# Fitting a nanobody to a head-tail connector protein

Our starting design is a 115-residue nanobody that sits against a largely helical face of the head-tail connector protein from Enterococcus casseliflavus.

Target: MDLNEIKNYLRVDHSFDDTLLTTLKKVAEEYVYSAIELKNVQDSRFDLAVLLLIGHFYSNRSATTGENISSLPLGVTSLIHQLRGLGSDT

Starting design: QVQLQESGGGLVQPGGSLRLSCAASGSDAHINLFGWYRQPPGKQREWVATINDDGGTDYADSVKGRFAISRDNAKNTVYLQMNDLKPEDTAVYYCNALAALQWSWGQGTQVTVSS

This is the structural model for those sequences.
Amino acid sequence: MDLNEIKNYLRVDHSFDDTLLTTLKKVAEEYVYSAIELKNVQDSRFDLAVLLLIGHFYSNRSATTGENISSLPLGVTSLIHQLRGLGSDT
Amino acid sequence: QVQLQESGGGLVQPGGSLRLSCAASGSDAHINLFGWYRQPPGKQREWVATINDDGGTDYADSVKGRFAISRDNAKNTVYLQMNDLKPEDTAVYYCNALAALQWSWGQGTQVTVSS
């Protein structure tokens, strides 16, 4: 998944946030890998979880509320659970 | 939630330097990302620089080569070294952090570049 795909998903048509989005991609990937406790996952659900997190962080970068971890997009939590199953269920 | 406190703002002459600091407290959560933003008078807040937890850094084009972001992980503190300051750098500077999947913001520190 490259920067252009992320920008298309978020409907960003400028380059002012390219560096921020690249950094958010890295942060989101690190989070999802840590949450699923697997490495080198090649699954479209991983990419989707990362995209949802990037969108969440990008949209909420000016938020001032005391939101906690439970405020993650509902799709991210479900995808993480499914991805963890790749390591546990056969 | 992480609490952020900026310091180091002030009045400086054009061509001068300032070092901003932003200390994180109130949580043991790992800080994935620090950022600096600024809001010039009468304008929208704009991104300045970002540093992640492995030392990767990014800068807005308007500050590249003049500003340097750094962090001290032991102190949970992010810095912004601002060199060759210009009047257009006048703004309230805010730090933010992403930790525990939440953004937190400081209250801002005023930087004024004027003769």

Numbering runs sequentially along each chain, not by an antibody scheme. The binder's first two recognition loops, CDR1 and CDR2, meet target Thr19, Thr23, Lys26 and Val27. CDR3 and the adjoining framework reach target Tyr31, Phe57 and the stretch around Arg61. All structures and mutation effects here are computed, not measured.

## Step 1

Problem: Binder Asn32 rests on target Val27, Asn52 rests on target Thr23, Asp54 forms a salt bridge with target Lys26, and Gly55 has no lasting contact. What do histidine in place of Asn32, aspartate in place of Asn52, glutamate in place of Asp54 and leucine in place of Gly55 do to the complex's predicted strength?

Solution: They weaken it. No reliable pose emerges, so contacts cannot tell us why.

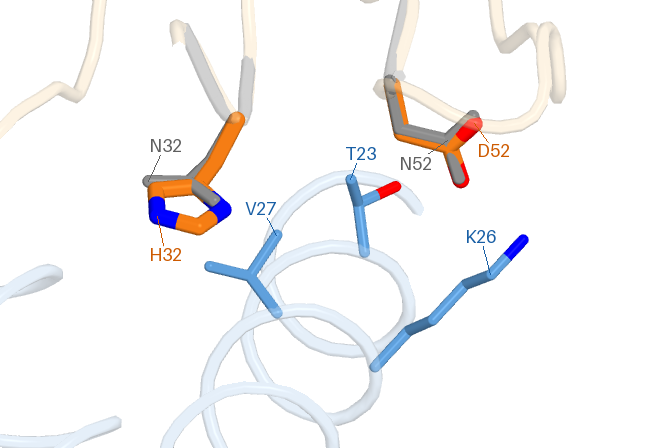
Aspartate in place of Asn52 and histidine in place of Asn32, overlaid on the earlier pose near target Thr23, Lys26 and Val27, with old side chains gray, new ones orange and target residues blue. These views use one predicted model apiece and draw its polar contacts as dashes; the text follows the consensus of the predictions, so the two can differ.

## Step 2

Problem: Binder Thr57 has no steady partner. What would you expect from tyrosine in place of Thr57?

Solution: Expect stronger binding, probably; this becomes the running best. Tyr57 makes a backbone hydrogen bond to target Thr19, while binder Asp58 stops packing on that threonine. The ring may help indirectly, by settling the loop.

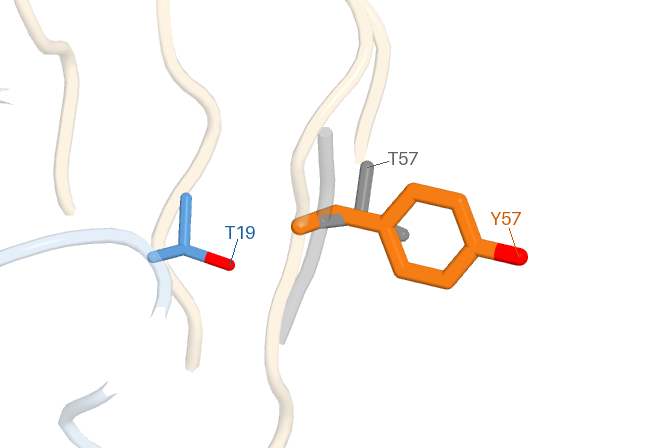
Tyrosine in place of Thr57 beside target Thr19, with the old binder overlaid on the new pose.

## Step 3

Problem: Binder Trp103 lies against target Leu20 and Arg61 and hydrogen-bonds to the backbone of target Phe57. Is glutamine in place of Trp103 a predicted gain or loss?

Solution: Seemingly a large loss, with no dependable pose. Glutamine can donate a hydrogen bond but presumably cannot replace the broad indole ring.

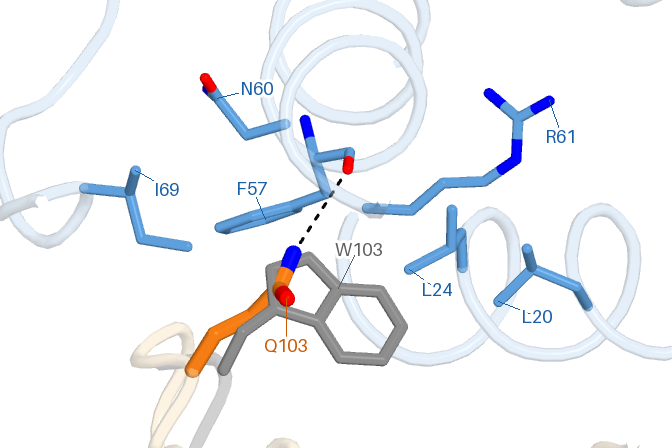
Glutamine in place of Trp103, near target Leu20, Phe57 and Arg61.

## Step 4

Problem: Binder Leu101 nestles against target Tyr31 and Phe57. Briefly: lysine in place of Leu101, and predicted binding?

Solution: Impairs it. Lysine reaches both rings too, so the likely cost is putting a charge against a hydrophobic patch.

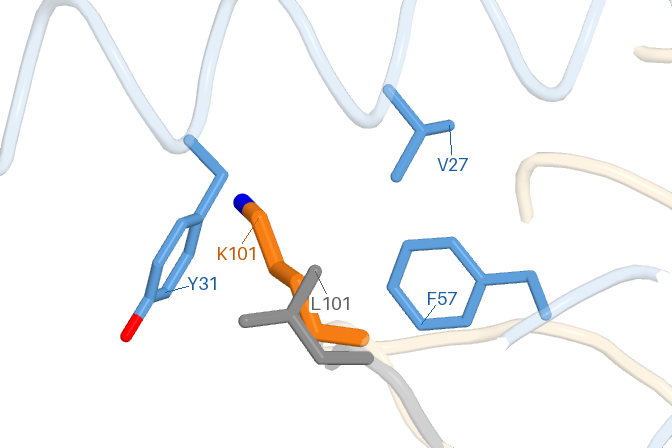
Lysine in place of Leu101, near target Val27, Tyr31 and Phe57.

## Step 5

Problem: Binder Asn32 touches target Val27. Is the variant with methionine in place of Asn32 predicted to bind more strongly?

Solution: No, it appears to bind more weakly. Methionine spreads across target Thr23, Lys26 and Val27, so lost contact does not explain the result.

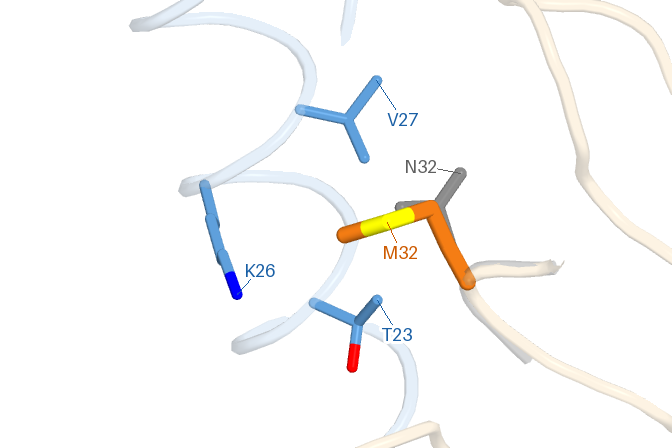
Methionine in place of Asn32, near target Thr23, Lys26 and Val27.

## Step 6

Problem: Binder Asp58 rests on target Phe16 and hydrogen-bonds to target Thr19. Gly56 grazes target Thr19, Tyr59 grazes target Phe16, and Leu98 grazes target Leu24, Val27 and Phe57. Take alanine in place of Gly56, asparagine in place of Asp58, glycine in place of Tyr59 and isoleucine in place of Leu98. Does this outperform the running best?

Solution: No, it is predicted to underperform. Asn58 bonds to the backbone of target Ser15 instead, and binder Tyr57 loses its hydrogen bond. Ala56 and Ile98 touch lightly, and Gly59 has no steady contact. Losing the bonds to target Thr19 may matter, but no mutation is isolated.

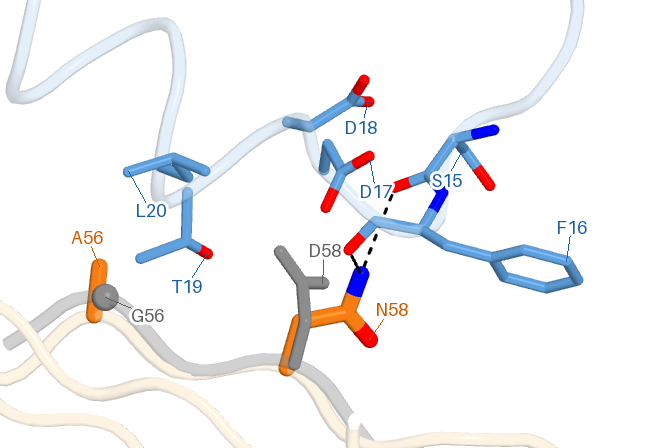
Asparagine in place of Asp58 and alanine in place of Gly56, near target Ser15, Phe16 and Thr19.

## Step 7

Problem: Binder Trp103 meets target Leu20, Phe57 and Arg61. What does aspartate in place of Trp103 do to the complex's predicted strength?

Solution: Weakens it greatly, leaving no trustworthy pose. Any attraction to target Arg61 apparently cannot repay the lost ring packing.

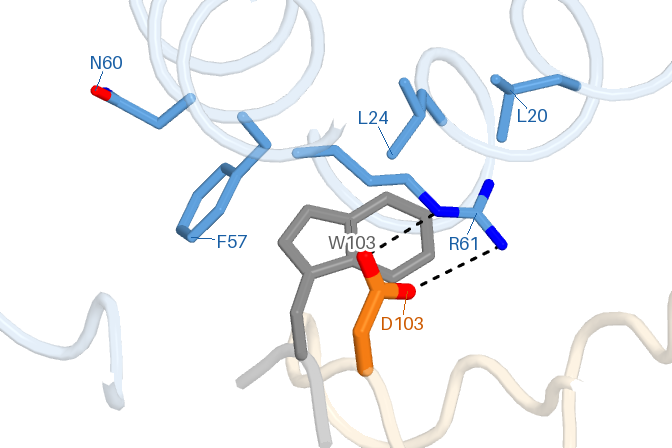
Aspartate in place of Trp103, near target Leu20, Phe57 and Arg61.

## Step 8

Problem: Binder Leu33 lies on target Leu20 and Thr23; Asn32, Asp58 and Leu101 sit as before. What would you expect from valine in place of Asn32, lysine in place of Leu33, asparagine in place of Asp58 and phenylalanine in place of Leu101?

Solution: Expect much weaker binding, likely. The pose is uncertain. A charge beside target Leu20 is one suspect, though any of the four could contribute.

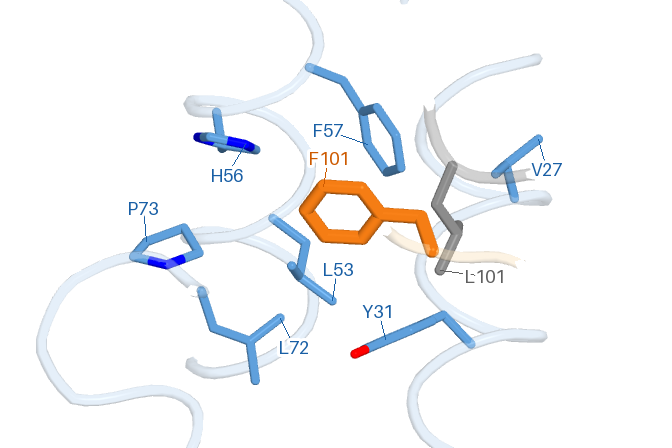
Phenylalanine in place of Leu101, near target Tyr31, Phe57 and Leu72.

## Step 9

Problem: In the running best, Asp54 has no steady contact. Is glutamate in place of Asp54 a predicted gain or loss?

Solution: Seemingly neither, and it is not kept. The longer side chain reaches target Lys26 for a salt bridge, but binder Asp58 stops packing against target Phe16. The effects may cancel.

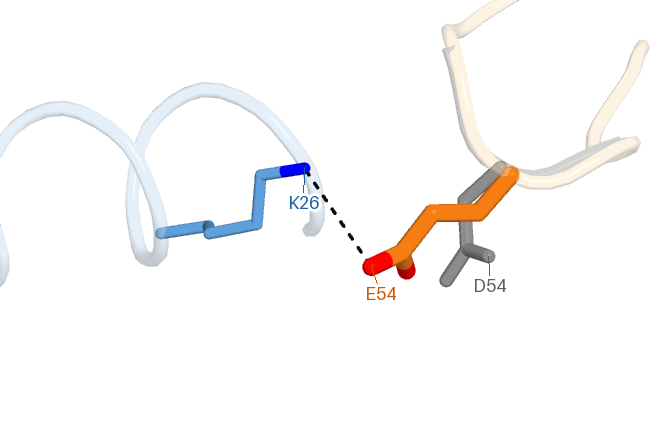
Glutamate in place of Asp54, near target Lys26.

## Step 10

Problem: Binder Asp58 and Tyr59 face target Phe16, while Leu101 and Trp103 meet target Phe57. Take tyrosine in place of Asp58, leucine in place of Tyr59, serine in place of Leu101 and leucine in place of Trp103. Briefly: this set, and predicted binding?

Solution: Impairs it severely. No convincing pose remains, plausibly because two separate patches are disturbed together.

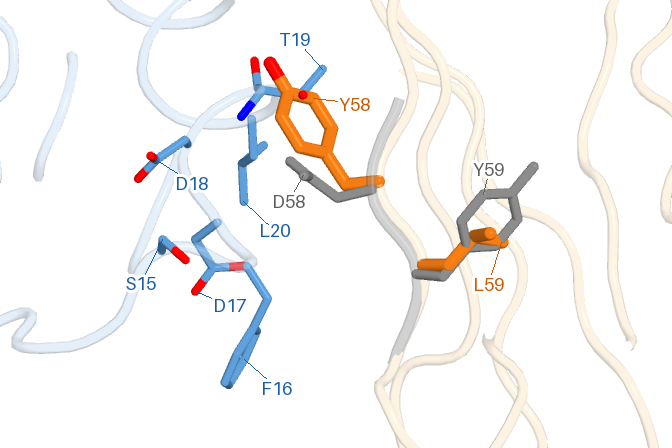
Tyrosine in place of Asp58 and leucine in place of Tyr59, overlaid on the earlier pose near target Phe16 and Thr19.

## Step 11

Problem: Binder Asn52 touches target Thr19 and Thr23, hydrogen-bonding to the latter. Is aspartate in place of Asn52 predicted to strengthen binding?

Solution: No, it appears to weaken it. Aspartate pairs with target Lys26 instead. Binder Asp58 and Leu101 gain packing, but Leu33, Trp47 and Tyr57 lose contacts around target Phe16 to Leu20. The new salt bridge may pull the binder from a better seat.

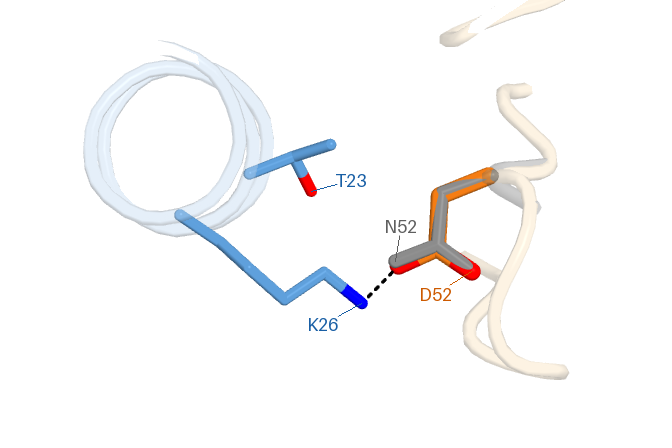
Aspartate in place of Asn52 near target Thr23 and Lys26, with the old binder overlaid on the new pose.

## Step 12

Problem: Binder Gly56, Asp58 and Tyr59 line target Phe16 and Thr19, and Trp103 leans on target Leu20 and Arg61. Take histidine in place of Gly56, valine in place of Asp58, phenylalanine in place of Tyr59 and serine in place of Trp103. Does this outperform the running best?

Solution: No, it is predicted to underperform badly, with no settled pose. Steps 3 and 7 suggest that losing the tryptophan could suffice.

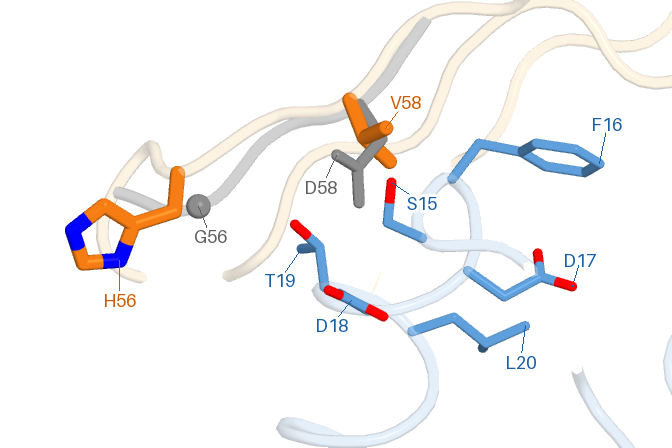
Valine in place of Asp58 and histidine in place of Gly56, overlaid on the earlier pose near target Phe16 and Thr19.

## Step 13

Problem: Binder Asp58 hydrogen-bonds to both backbone and side chain of target Thr19. What does proline in place of Asp58 do to the complex's predicted strength?

Solution: Weakens it, and the binder cannot be placed reliably. Proline's side chain cannot make those bonds, and its ring may strain the backbone.

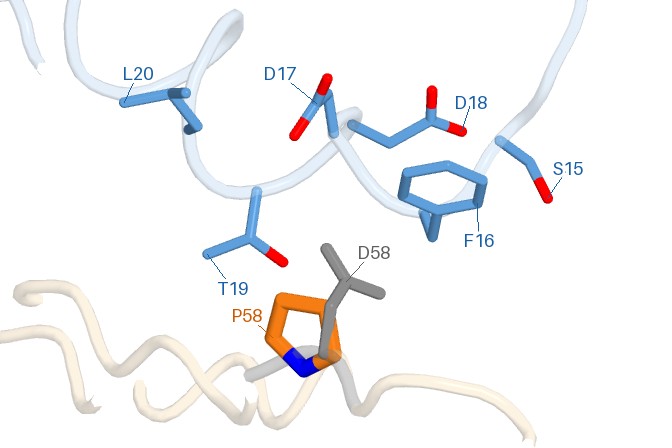
Proline in place of Asp58, overlaid on the earlier pose near target Phe16 and Thr19.

## Step 14

Problem: Binder Leu98 brushes target Leu24, Val27 and Phe57. What would you expect from phenylalanine in place of Leu98?

Solution: Expect much stronger binding, probably; this becomes the running best. The ring packs against all three, and binder Leu33 now reaches target Leu24. Filling this hydrophobic space apparently outweighs losing Tyr57's hydrogen bond and Asp58's contact with target Phe16.

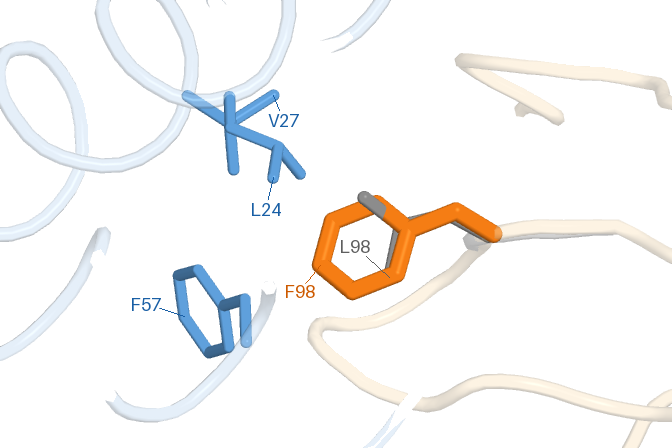
Phenylalanine in place of Leu98, near target Leu24, Val27 and Phe57.

## Step 15

Problem: Binder Asp58 still hydrogen-bonds to target Thr19. Is tryptophan in place of Asp58 a predicted gain or loss?

Solution: Seemingly a large loss. Tryptophan bonds to the backbone of target Phe16 and covers target Thr19 and Leu20, but binder Leu33 leaves target Leu24 and Trp47 leaves target Phe16. Besides sacrificing aspartate's bonds, its bulk probably dislodges these neighbors.

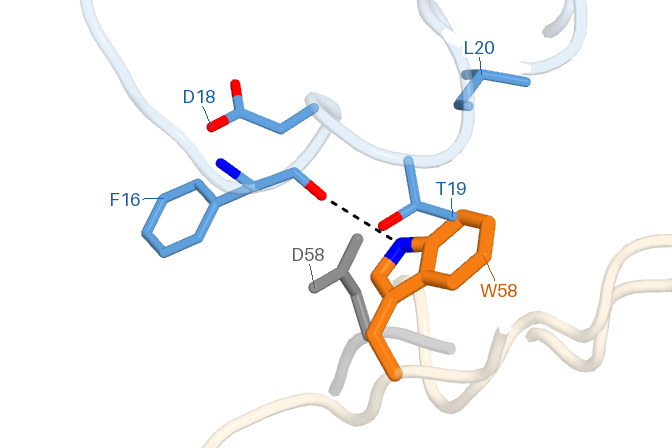
Tryptophan in place of Asp58, near target Phe16, Thr19 and Leu20.

## Step 16

Problem: Binder Asn32 touches target Val27, Asp54 again pairs with target Lys26, Gly56 skims target Thr19, and Asn96 skims target Arg61. Take arginine in place of Asn32, glutamate in place of Asp54, histidine in place of Gly56 and histidine in place of Asn96. Briefly: this set, and predicted binding?

Solution: Improves it, and all four join the running best. Arg32 adds a salt bridge to target Glu30, and His96 lies against target Arg61, bonding to its backbone. Glu54 keeps the bridge to target Lys26, binder Asp53 loses its own, and His56 stays marginal. The new polar pairings plausibly help, but we cannot divide the credit.

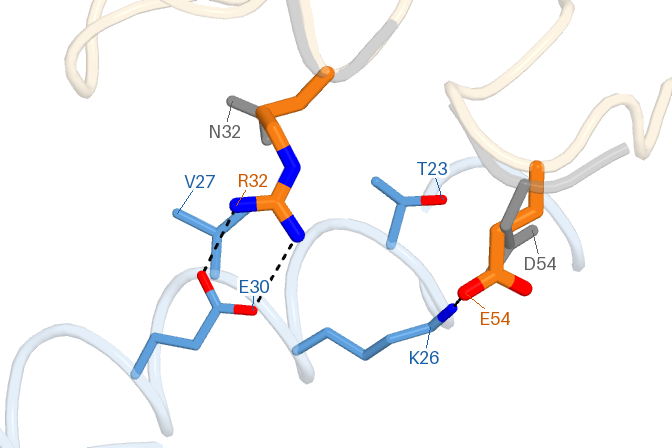
Arginine in place of Asn32 and glutamate in place of Asp54, near target Lys26, Val27 and Glu30.

## Step 17

Problem: Binder Leu101 still lies against target Tyr31 and Phe57. Is glycine in place of Leu101 predicted to strengthen binding?

Solution: No, it appears to weaken it. Only a faint contact with target Phe57 remains, suggesting that these rings need a nonpolar side chain to cover them.

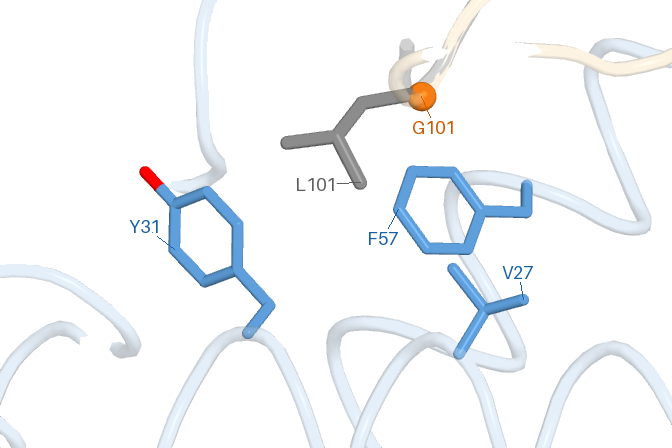
Glycine in place of Leu101, near target Val27, Tyr31 and Phe57.

## Step 18

Problem: Binder Ala29 has no steady partner, Arg32 pairs with target Glu30, His96 holds target Arg61, and Phe98 meets target Leu24, Val27 and Phe57. Take proline in place of Ala29, asparagine in place of Arg32, asparagine in place of His96 and leucine in place of Phe98. Does this outperform the running best?

Solution: No, it is predicted to fall far behind. Pro29 gains no contact, the salt bridge disappears, and Asn96 and Leu98 hardly reach their partners. Step 14 suggests that the missing ring contributes.

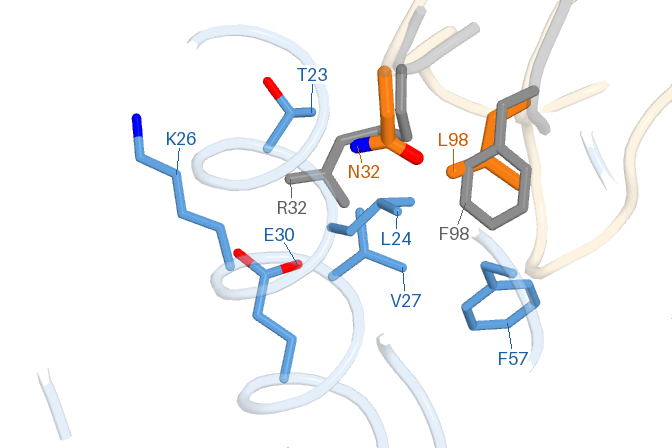
Leucine in place of Phe98 and asparagine in place of Arg32, near target Leu24, Val27, Glu30 and Phe57.

## What this target wants

The overall best comes from step 16 and is predicted to bind far better than the start. It carries Arg32, Glu54, His56, Tyr57, His96 and Phe98.

Final design: QVQLQESGGGLVQPGGSLRLSCAASGSDAHIRLFGWYRQPPGKQREWVATINDEGHYDYADSVKGRFAISRDNAKNTVYLQMNDLKPEDTAVYYCHAFAALQWSWGQGTQVTVSS

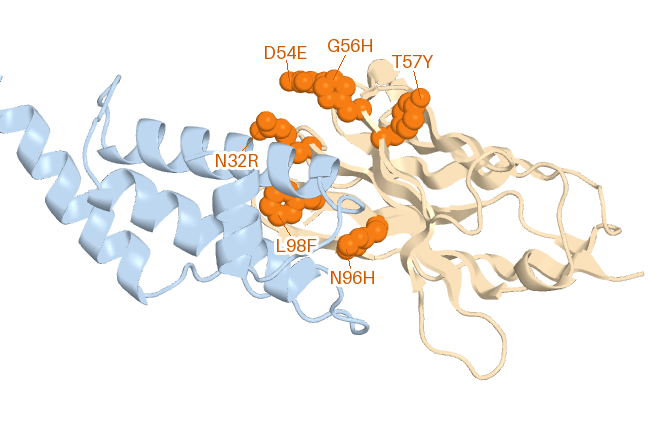
The final complex, with the target pale blue, the binder pale orange and side chains that differ from the start as orange spheres.

The predictions favor a hydrophobic CDR3: phenylalanine at binder position 98 against target Leu24, Val27 and Phe57, leucine at 101 against target Tyr31 and Phe57, and tryptophan at 103 for broad packing plus a hydrogen bond to the target backbone.

In CDR2 they favor compact polar partners, Asn52 for target Thr23 and Asp58 for target Thr19, along with tyrosine at 57. Arg32, Glu54, His56 and His96 are supported only as a group.

They argue against replacing binder Trp103, putting lysine or glycine at 101, or putting proline or tryptophan at 58. Methionine at 32 and aspartate at 52 are also disfavored, reminding us that an extra contact or salt bridge need not improve predicted binding.